The target was ribonuclease P protein component 4, from the TACK group.

Target sequence: MRELARERIDILFNMAVKVYPHNKELARRYVFLAFKIAMRARIRIPRRWRWRYCKKCFSPMIPGVNALVRIKPKGESYIVIHCLDCGNIYRIPLKRRDRGR

Starting antibody Fv, with heavy (H:) and light (L:) chains each numbered sequentially: VH: DVQLQESGPSLVKPSQTLSLTCSVTGDSISEHNWSWIRKFPGNRLEYMGFVSPKGPVYYNPSLKSRISITRDTSKNQYYLDLNSVTTEDTATYYCANGGLEYWGQGTLVTVSA VL: DIVLTQSPATLSVTPGNSVSLSCRASQSIDFFLHWYQQKSHESPRLLIKYATTLESGIPSRFSGSGSGTDFTLSINSVETEDFGMYFCQQAYVNPLTFGGGTKLEIK

Here is the predicted structure of the unmutated complex.
């Protein structure tokens, strides 16, 4: 059950990234569906995708395409992601074990 | 099928502006992101930047204020302007879509007195 | 900027043998790495995206593996049309950056 849900989530994110240049609304629908599957299955979105979609507009966030993704200088453990589709900004810790939080 | 073709001068003098055009056929440029990449002698590739449908642009900080990427949807073309060039800007220039899936054939631009 | 280091710089191989090409990132980029092939007088051709996903139309003898900082492109039973340059590219943060390339040549 949970393994099938992870497979479906991965497929949907791959489809979203592939279709985004052609149909942004469909890409958002795929991401939103992946989000809903994770909620129903009570699992977290796989790490490879966890911070690669906008939680506000559900666009896939693709560096060089529709997102600015920057790492804070000087060994800071944060990524700053700016969704260019809706303007929302995310600050994400990189080392969860080091932060304990 | 989508095709991209670079055009512009093959020789540019130092301190001048390098100006290139990418002509896109087989699809409209109005709904997609479009990029410029260059390949230096010695096989080093550098991502230069993109222009997006809603207007935001991204420029590699290594190029600072020297770079401008614009588009003209009525001609289905987008453009690269690189100001104040030096011999270090000699490279093959490629246009590509935002995801770097489709590339033009490339055009060699030599910066020489 | 994230530096991608490819090794070896040149790899000589007899057709029919298998090879692995390495790409190492200066910091973790999770799975956000793409592989390109560029033959003489051609444009780069996307082979693998997101470390492991084979692009449509690419032969199944190509595969990608790795995550974090260490990535590998594998070619099972090299064919004569496979010789040329191979580049990795990170899609993790701006600016997008490329490795220095590995030249695959006939032994």
């Amino acid at each position: 059950m949970r393994e099938l849900a992870r497979e479906r989530i991965d497929i949907l994110f791959n489809m979203a990234v592939k279709v985004y240049p052609h149909n942004k609304e469909l890409a958002r629908r795929y991401v939103f569906l992946a989000f809903k599957i994770a909620m129903r299955a009570r699992i977290r979105i796989p790490r490879r995708w966890r911070w690669r979609y906008c939680k506000k507009c559900f666009s896939p966030m693709i560096p060089g395409v529709n997102a600015l993704v920057r790492i804070k200088p000087k060994g800071e453990s944060y990524i700053v992601i700016h969704c260019l589709d809706c303007g929302n900004i995310y600050r994400i810790p990189l080392k969860r074990r080091d932060r304990g939080r | 099928d989508v095709q991209l073709q670079e055009s512009g001068p093959s020789l540019v003098k130092p301190s001048q502006t390098l100006s290139l055009t990418c002509s896109v056929t087989g699809d409209s440029i109005s709904e997609h992101n479009w990029s410029w990449i260059r390949k230096f002698p010695g096989n080093r590739l550098e991502y230069m930047g993109f222009v997006s449908p809603k207007g935001p642009v991204y420029y590699n900080p290594s190029l600072k204020s020297r770079i401008s990427i614009t588009r003209d949807t009525s001609k289905n073309q987008y453009y690269l302007d690189l100001n104040s060039v030096t011999t270090e800007d000699t490279a093959t220039y490629y246009c590509a879509n935002g995801g770097l899936e489709y590339w033009g054939q490339g055009t060699l631009v030599t910066v020489s007195a | 900027d994230i530096v991608l280091t490819q090794s070896p710089a040149t790899l000589s191989v007899t057709p029919g043998n298998s090879v692995s090409l390495s790409c190492r990132a200066s910091q973790s980029i999770d799975f956000f790495l793409h592989w390109y092939q560029q033959k003489s007088h051609e444009s780069p051709r996307l082979l693998i995206k997101y470390a492991t996903t084979l692009e449509s139309g690419i032969p199944s003898r190509f595969s990608g593996s790795g995550s974090g900082t260490d990535f590998t492109l594998s070619i099972n039973s090299v064919e004569t049309e496979d010789f040329g340059m191979y580049f990795c590219q990170q899609a993790y943060v701006n600016p997008l950056t490329f490795g220095g390339g590995t030249k695959l040549e006939i032994k």

Every structure and outcome here was predicted by computer, and nothing was measured in the lab.

## Design 1

The swaps H:Y58->T, L:F31->Y and L:Y92->T were predicted to be strongly affinity-reducing against the reference, the best design so far (here, the start). H:Y58 had rested on target L68, L:F31 on target R48, and L:Y92 on target R52 and I79. The variant had no reliable binding pose. Replacing two large rings with threonines probably removed useful packing, though no single swap could be blamed.

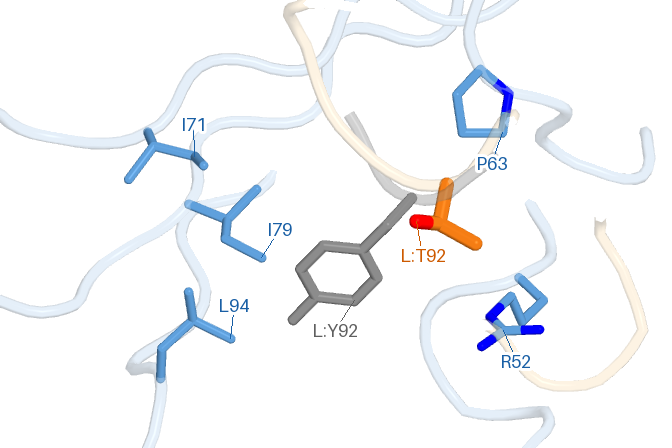
L:Y92->T near target R52 and I79, with the old side chain gray, the new one orange and target residues blue. Each close-up shows one of several predicted models, with close polar atoms joined by dashes; the description keeps to bonds found in a majority of the models.

## Design 2

Modeling suggested that H:F50->L, L:T53->S and L:V93->D greatly loosened binding. H:F50 had covered target G64 and L84, L:V93 had nestled against target V69 and I71, and L:T53 had only grazed target N14. No convincing complex formed. A charged aspartate beside two hydrophobic residues was a likely liability, since burying a charge strips away its water.

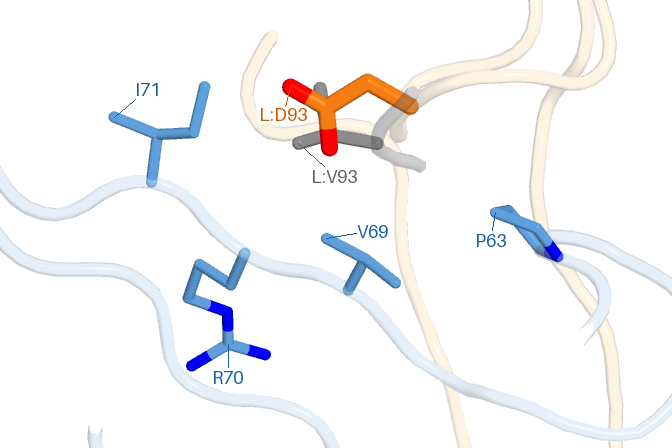
L:V93->D beside target V69 and I71.

## Design 3

Comparing H:H32->N, H:P53->A and L:Y92->F with the reference gave the reference a large predicted advantage. H:H32 had touched target P21 and hydrogen-bonded to its backbone, while H:P53 had no lasting contact. With L:Y92 also altered and the new pose uncertain, the three effects could not be separated.

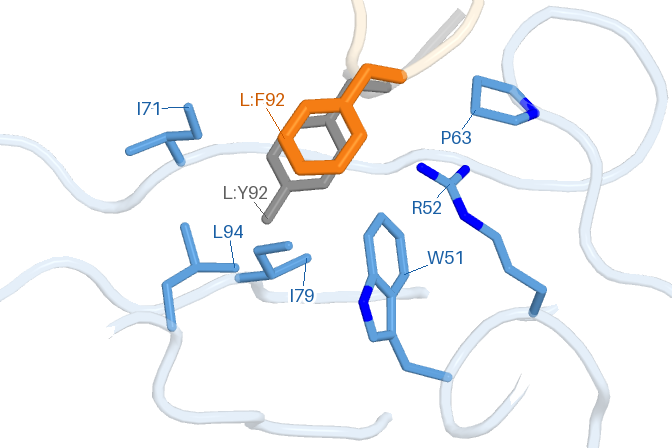
L:Y92->F among target W51, R52 and I79.

## Design 4

In silico, H:Y58->M left affinity about the same, and the reference was kept. Methionine lay against target L68 as tyrosine had, although L:Y92 lost its contact with target I79. A flexible hydrophobic side chain could apparently stand in for the ring here.

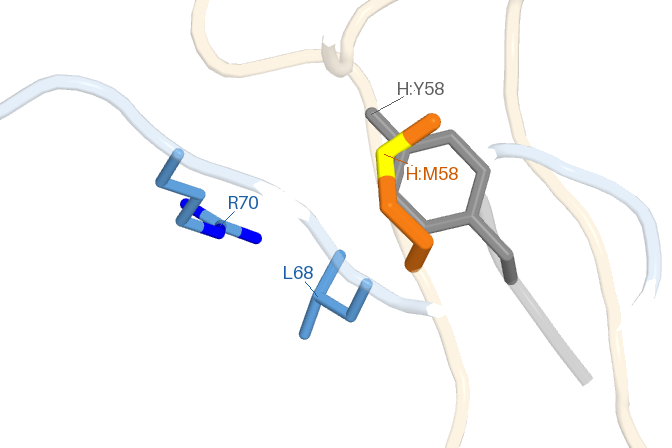
H:Y58->M beside target L68 and R70.

## Design 5

H:H32->K with L:Y92->F appeared, by prediction, to make a less potent binder than the reference. The variant could not be placed with confidence. Lysine may have fitted target P21 less well than the flat histidine did, but the light-chain swap could equally have caused the loss.

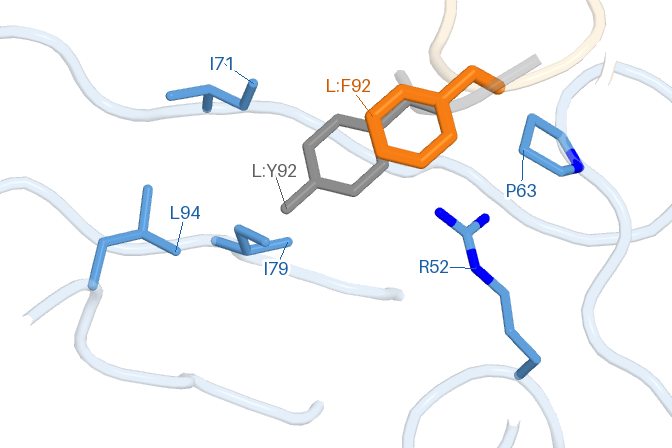
L:Y92->F near target R52, I71 and I79.

## Design 6

The L:N94->K variant was predicted to lose a great deal of affinity. L:N94 had leaned on target L68 and made two hydrogen bonds to the backbone of target V69, one through its own backbone. This swap alone left no dependable pose, suggesting that a long, charged side chain fitted poorly where the two backbones met.

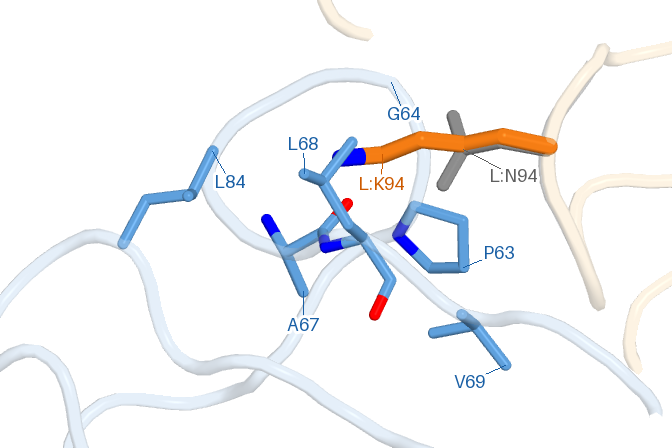
L:N94->K, overlaid on the reference pose, near target P63, L68 and V69.

## Design 7

On its own, L:Y92->F was computed to be affinity-reducing, and the pose became uncertain. Phenylalanine lacks only the tyrosine hydroxyl, so that group seemed to matter. The old contacts did not explain why: the hydrogen bond to target R52 came from the backbone, and either ring could in principle pack against target R52 and I79. This swap may have accounted for the loss in design 5.

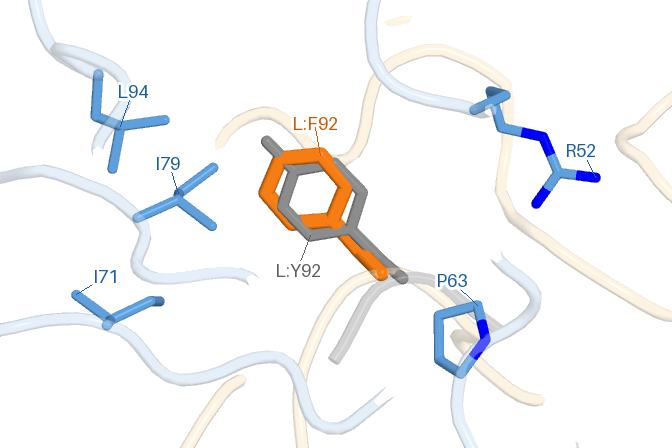
L:Y92->F with target R52, P63 and I79.

## Design 8

The model suggested that H:P53->L, L:Q27->P and L:D30->E loosened binding. L:D30 had formed a salt bridge with target R47, whereas L:Q27 had merely brushed target I71 and H:P53 had no regular partner. No clear pose emerged. The longer glutamate might have misplaced the charge, or exchanging prolines might have reshaped the loops.

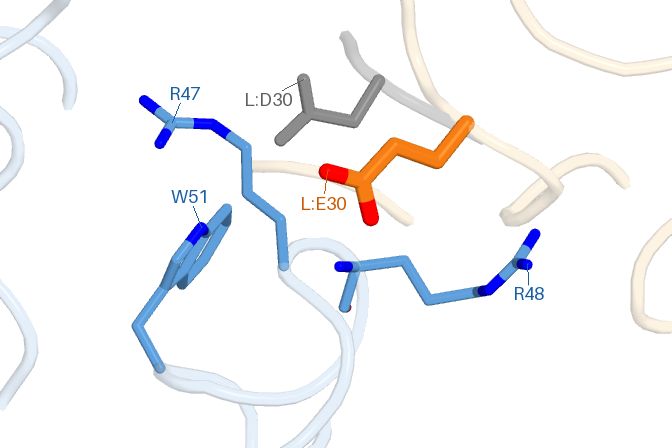
L:D30->E near target R47, R48 and W51.

## Design 9

H:H32->F, H:G98->S and L:Y92->R together fell far behind the reference in predicted binding. H:G98 had skimmed target G64 and V65, perhaps leaving little room for a side chain. Phenylalanine removed a polar group beside target P21, and arginine brought a like charge toward target R52. Without a trustworthy pose, each explanation remained a guess.

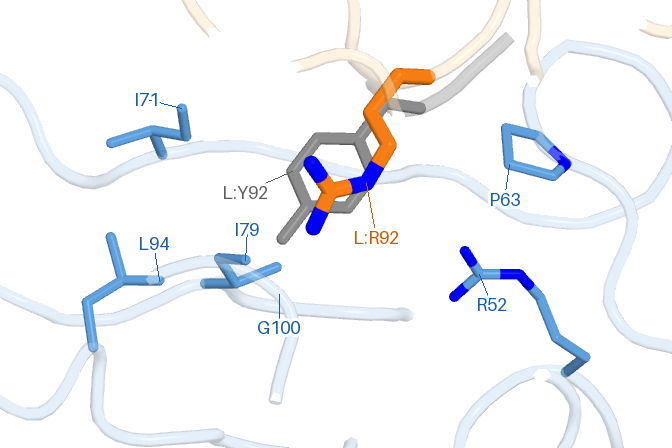
L:Y92->R near target R52, I71 and I79.

## Design 10

In silico, H:N33->A raised affinity greatly, and this design became the reference. Asparagine had both touched target V65 and hydrogen-bonded to its backbone, whereas alanine kept only the packing. A hydrogen bond helps only if it repays the cost of shedding water and fitting the polar group into place. Here a small nonpolar side chain seemed the better bargain.

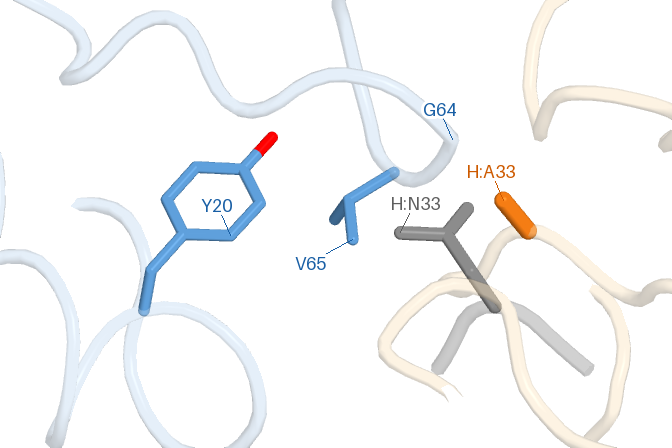
H:N33->A beside target Y20, G64 and V65.

## Design 11

H:H32->N, H:Y58->W and L:N94->L were expected to make the binder more potent, and all three entered the reference. L:L94 kept the backbone-to-backbone hydrogen bond with target V69, gave up the second bond, and gained packing against target P63 and L68. H:W58 still covered target L68. H:N32 lost the bond to target P21, and contacts from H:P56 to target L84 and L:L96 to target P63 also lapsed.

Better hydrophobic cover around target L68 plausibly outweighed those losses, although none of these swaps was tested alone.

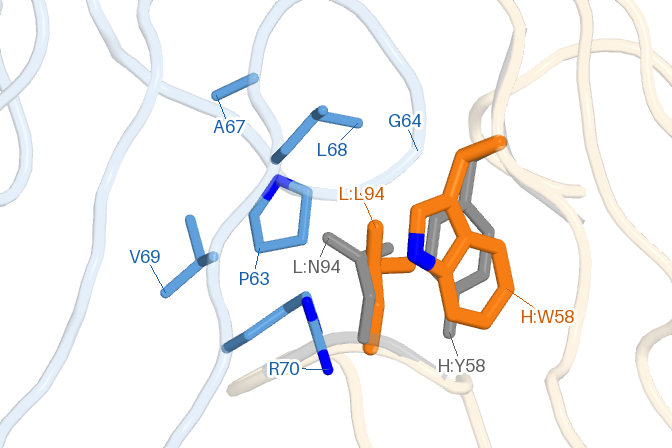
L:N94->L and H:Y58->W around target P63, L68 and V69.

## Design 12

The variant with H:F50->N, H:E101->A and L:A91->V was predicted to lose affinity heavily. H:F50 had spanned target G64, L68 and L84, but asparagine scarcely reached even the glycine. H:101 had no persistent contact either way, and L:91 stayed marginal beside target R52 and P63. Losing the ring was therefore the likeliest cause.

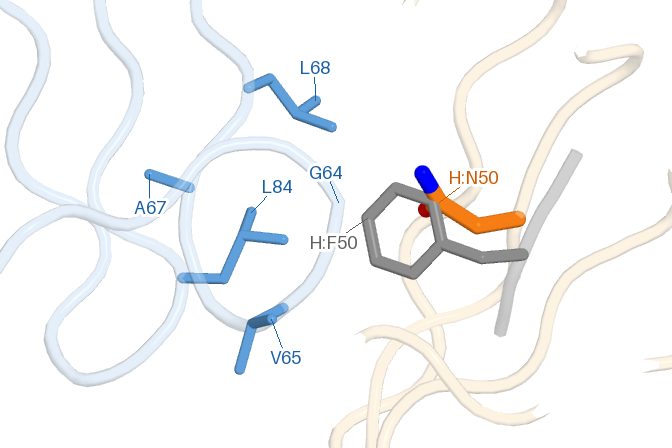
H:F50->N facing target G64, L68 and L84.

## Design 13

The prediction for H:E31->K with L:F31->V was sharply affinity-reducing. The backbone of H:E31 had hydrogen-bonded to target K24, and L:F31 had lain against target R48 and W49. The new complex was poorly defined. Repulsion between the two lysines, or valine's shorter reach, could have been responsible.

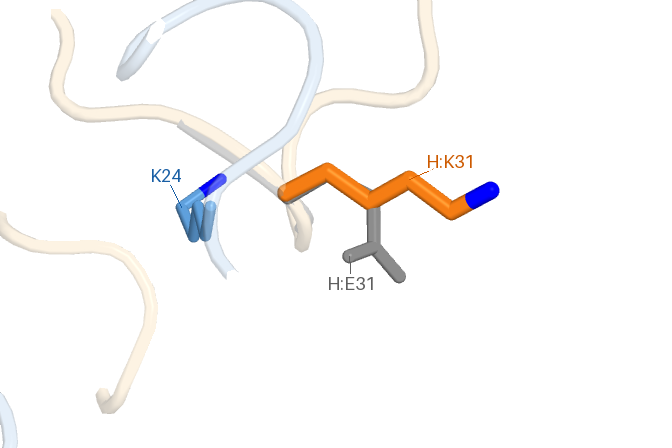
H:E31->K, overlaid on the reference pose, beside target K24.

## Design 14

The modeled complex suggested that L:F31->L and L:Y50->S made binding much looser. Leucine did not retain the contacts with target R48 and W49, while serine lost target V17 and only grazed target I62. The binder also took a different pose, so one or both rings may have helped orient it.

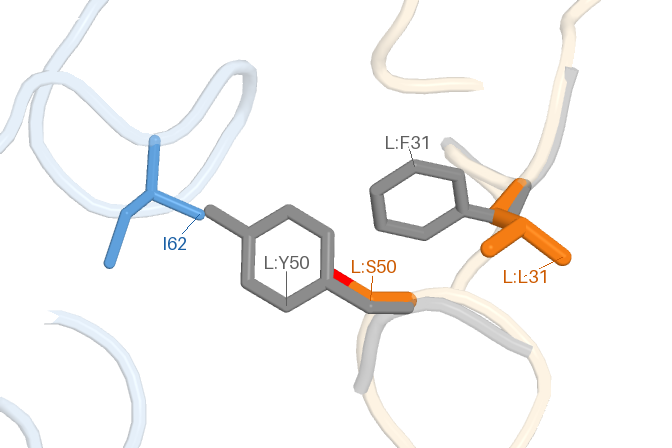
L:F31->L and L:Y50->S with target I62, the reference binder overlaid on the new pose.

## Design 15

Against H:A33->N, L:T53->S and L:L94->F, the reference held a wide predicted advantage. H:N33 regained its hydrogen bond to target V65 but lost the packing. L:F94 kept its backbone bond and its contact with target L68, yet moved from target P63 to G64, which H:F50 stopped touching. L:53 had no stable contact before or after. Undoing the swap from design 10 probably hurt, and the bulkier L:F94 may also have crowded H:F50.

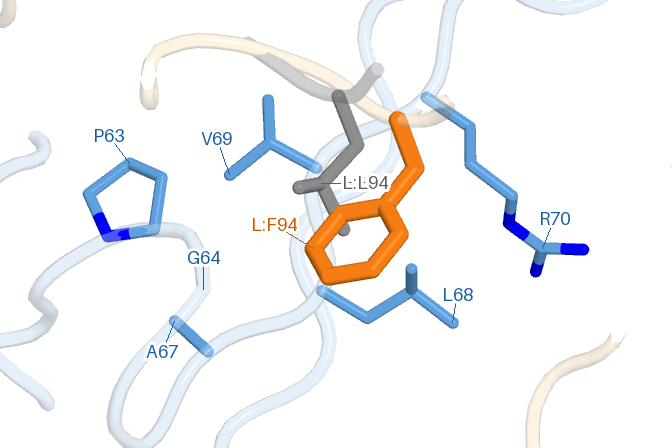
L:L94->F near target P63, G64 and L68.

## Design 16

In silico, H:P53->A with H:P56->I raised affinity, and both were carried into the reference. Isoleucine settled against target L84, which proline had hardly reached, while alanine gave up a faint touch on target V65. The added hydrophobic contact was the simplest explanation, though removing two prolines may also have relaxed the loop.

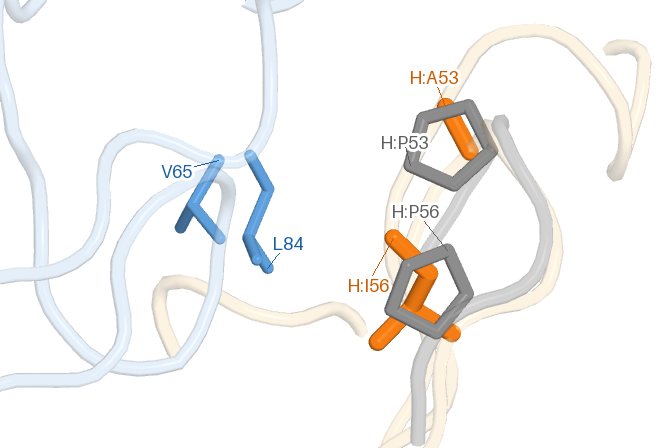
H:P56->I and H:P53->A near target L84 and V65.

## Design 17

H:E31->S, H:A33->I and H:K54->R were predicted to make the binder far less potent. H:E31 had bonded to target K24, H:A33 had sat against target V65, and H:K54 had lain along target D85, hydrogen-bonding to its backbone. The variant found no credible pose. Isoleucine may have been too large at H:33, consistent with alanine outperforming asparagine, but the other swaps could have contributed.

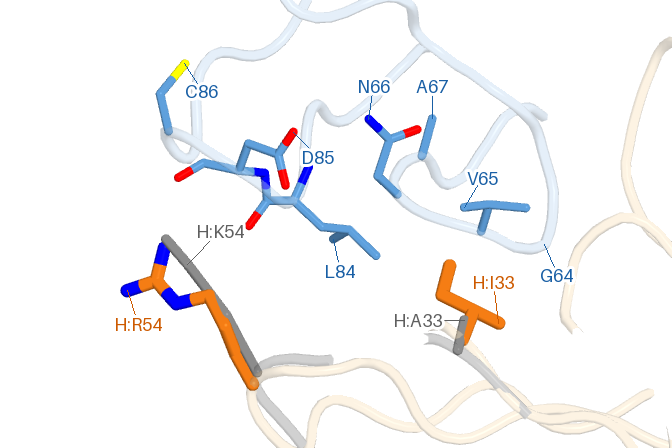
H:A33->I and H:K54->R, overlaid on the reference pose, near target V65 and D85.

## What the predictions favored

Design 16 was the best overall, with far better predicted binding than the start. It carried H:H32->N, H:N33->A, H:P53->A, H:P56->I, H:Y58->W and L:N94->L. Two of these, H:H32->N and H:P53->A, had also appeared in design 3, so a losing combination did not condemn every swap in it.

Final sequence: VH: DVQLQESGPSLVKPSQTLSLTCSVTGDSISENAWSWIRKFPGNRLEYMGFVSAKGIVWYNPSLKSRISITRDTSKNQYYLDLNSVTTEDTATYYCANGGLEYWGQGTLVTVSA VL: DIVLTQSPATLSVTPGNSVSLSCRASQSIDFFLHWYQQKSHESPRLLIKYATTLESGIPSRFSGSGSGTDFTLSINSVETEDFGMYFCQQAYVLPLTFGGGTKLEIK

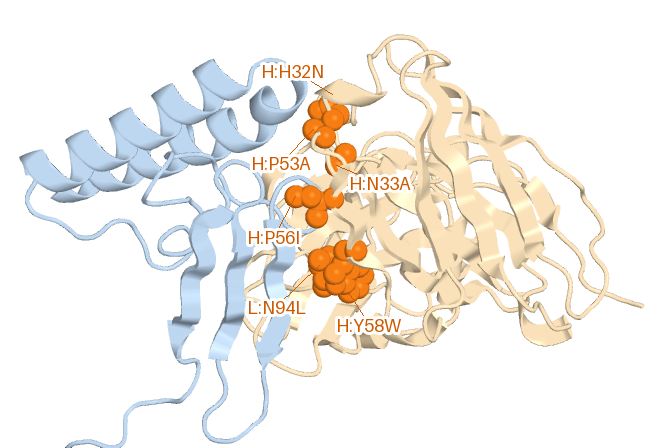
The final complex, with the target pale blue, the binder pale orange and side chains that differ from the start as orange spheres.

The predictions favored well-sized nonpolar side chains over the target surface formed by P63, G64, V65, L68 and L84. That meant a small alanine at H:33, a ring at H:50, isoleucine at H:56, a large hydrophobic residue at H:58, and leucine at L:94, whose backbone paired with target V69. Next to it, L:V93 covered target V69 and I71.

Light-chain aromatics carried much of the remaining interface: L:F31 on target R48 and W49, L:F32 on target R52, L:Y50 on target V17, and L:Y92, preferably tyrosine, on target R52 and I79. Polar H:E31, H:N32 and H:K54 made hydrogen bonds with target K24, P21 and D85 respectively, the P21 bond having returned in the final model.

The clearest things to avoid, each isolated by a single swap, were asparagine at H:33, lysine at L:94 and phenylalanine at L:92. Combined swaps argued more tentatively against extra bulk at H:33 or L:94, charge at L:92 or L:93, and replacing the contacting rings with small side chains.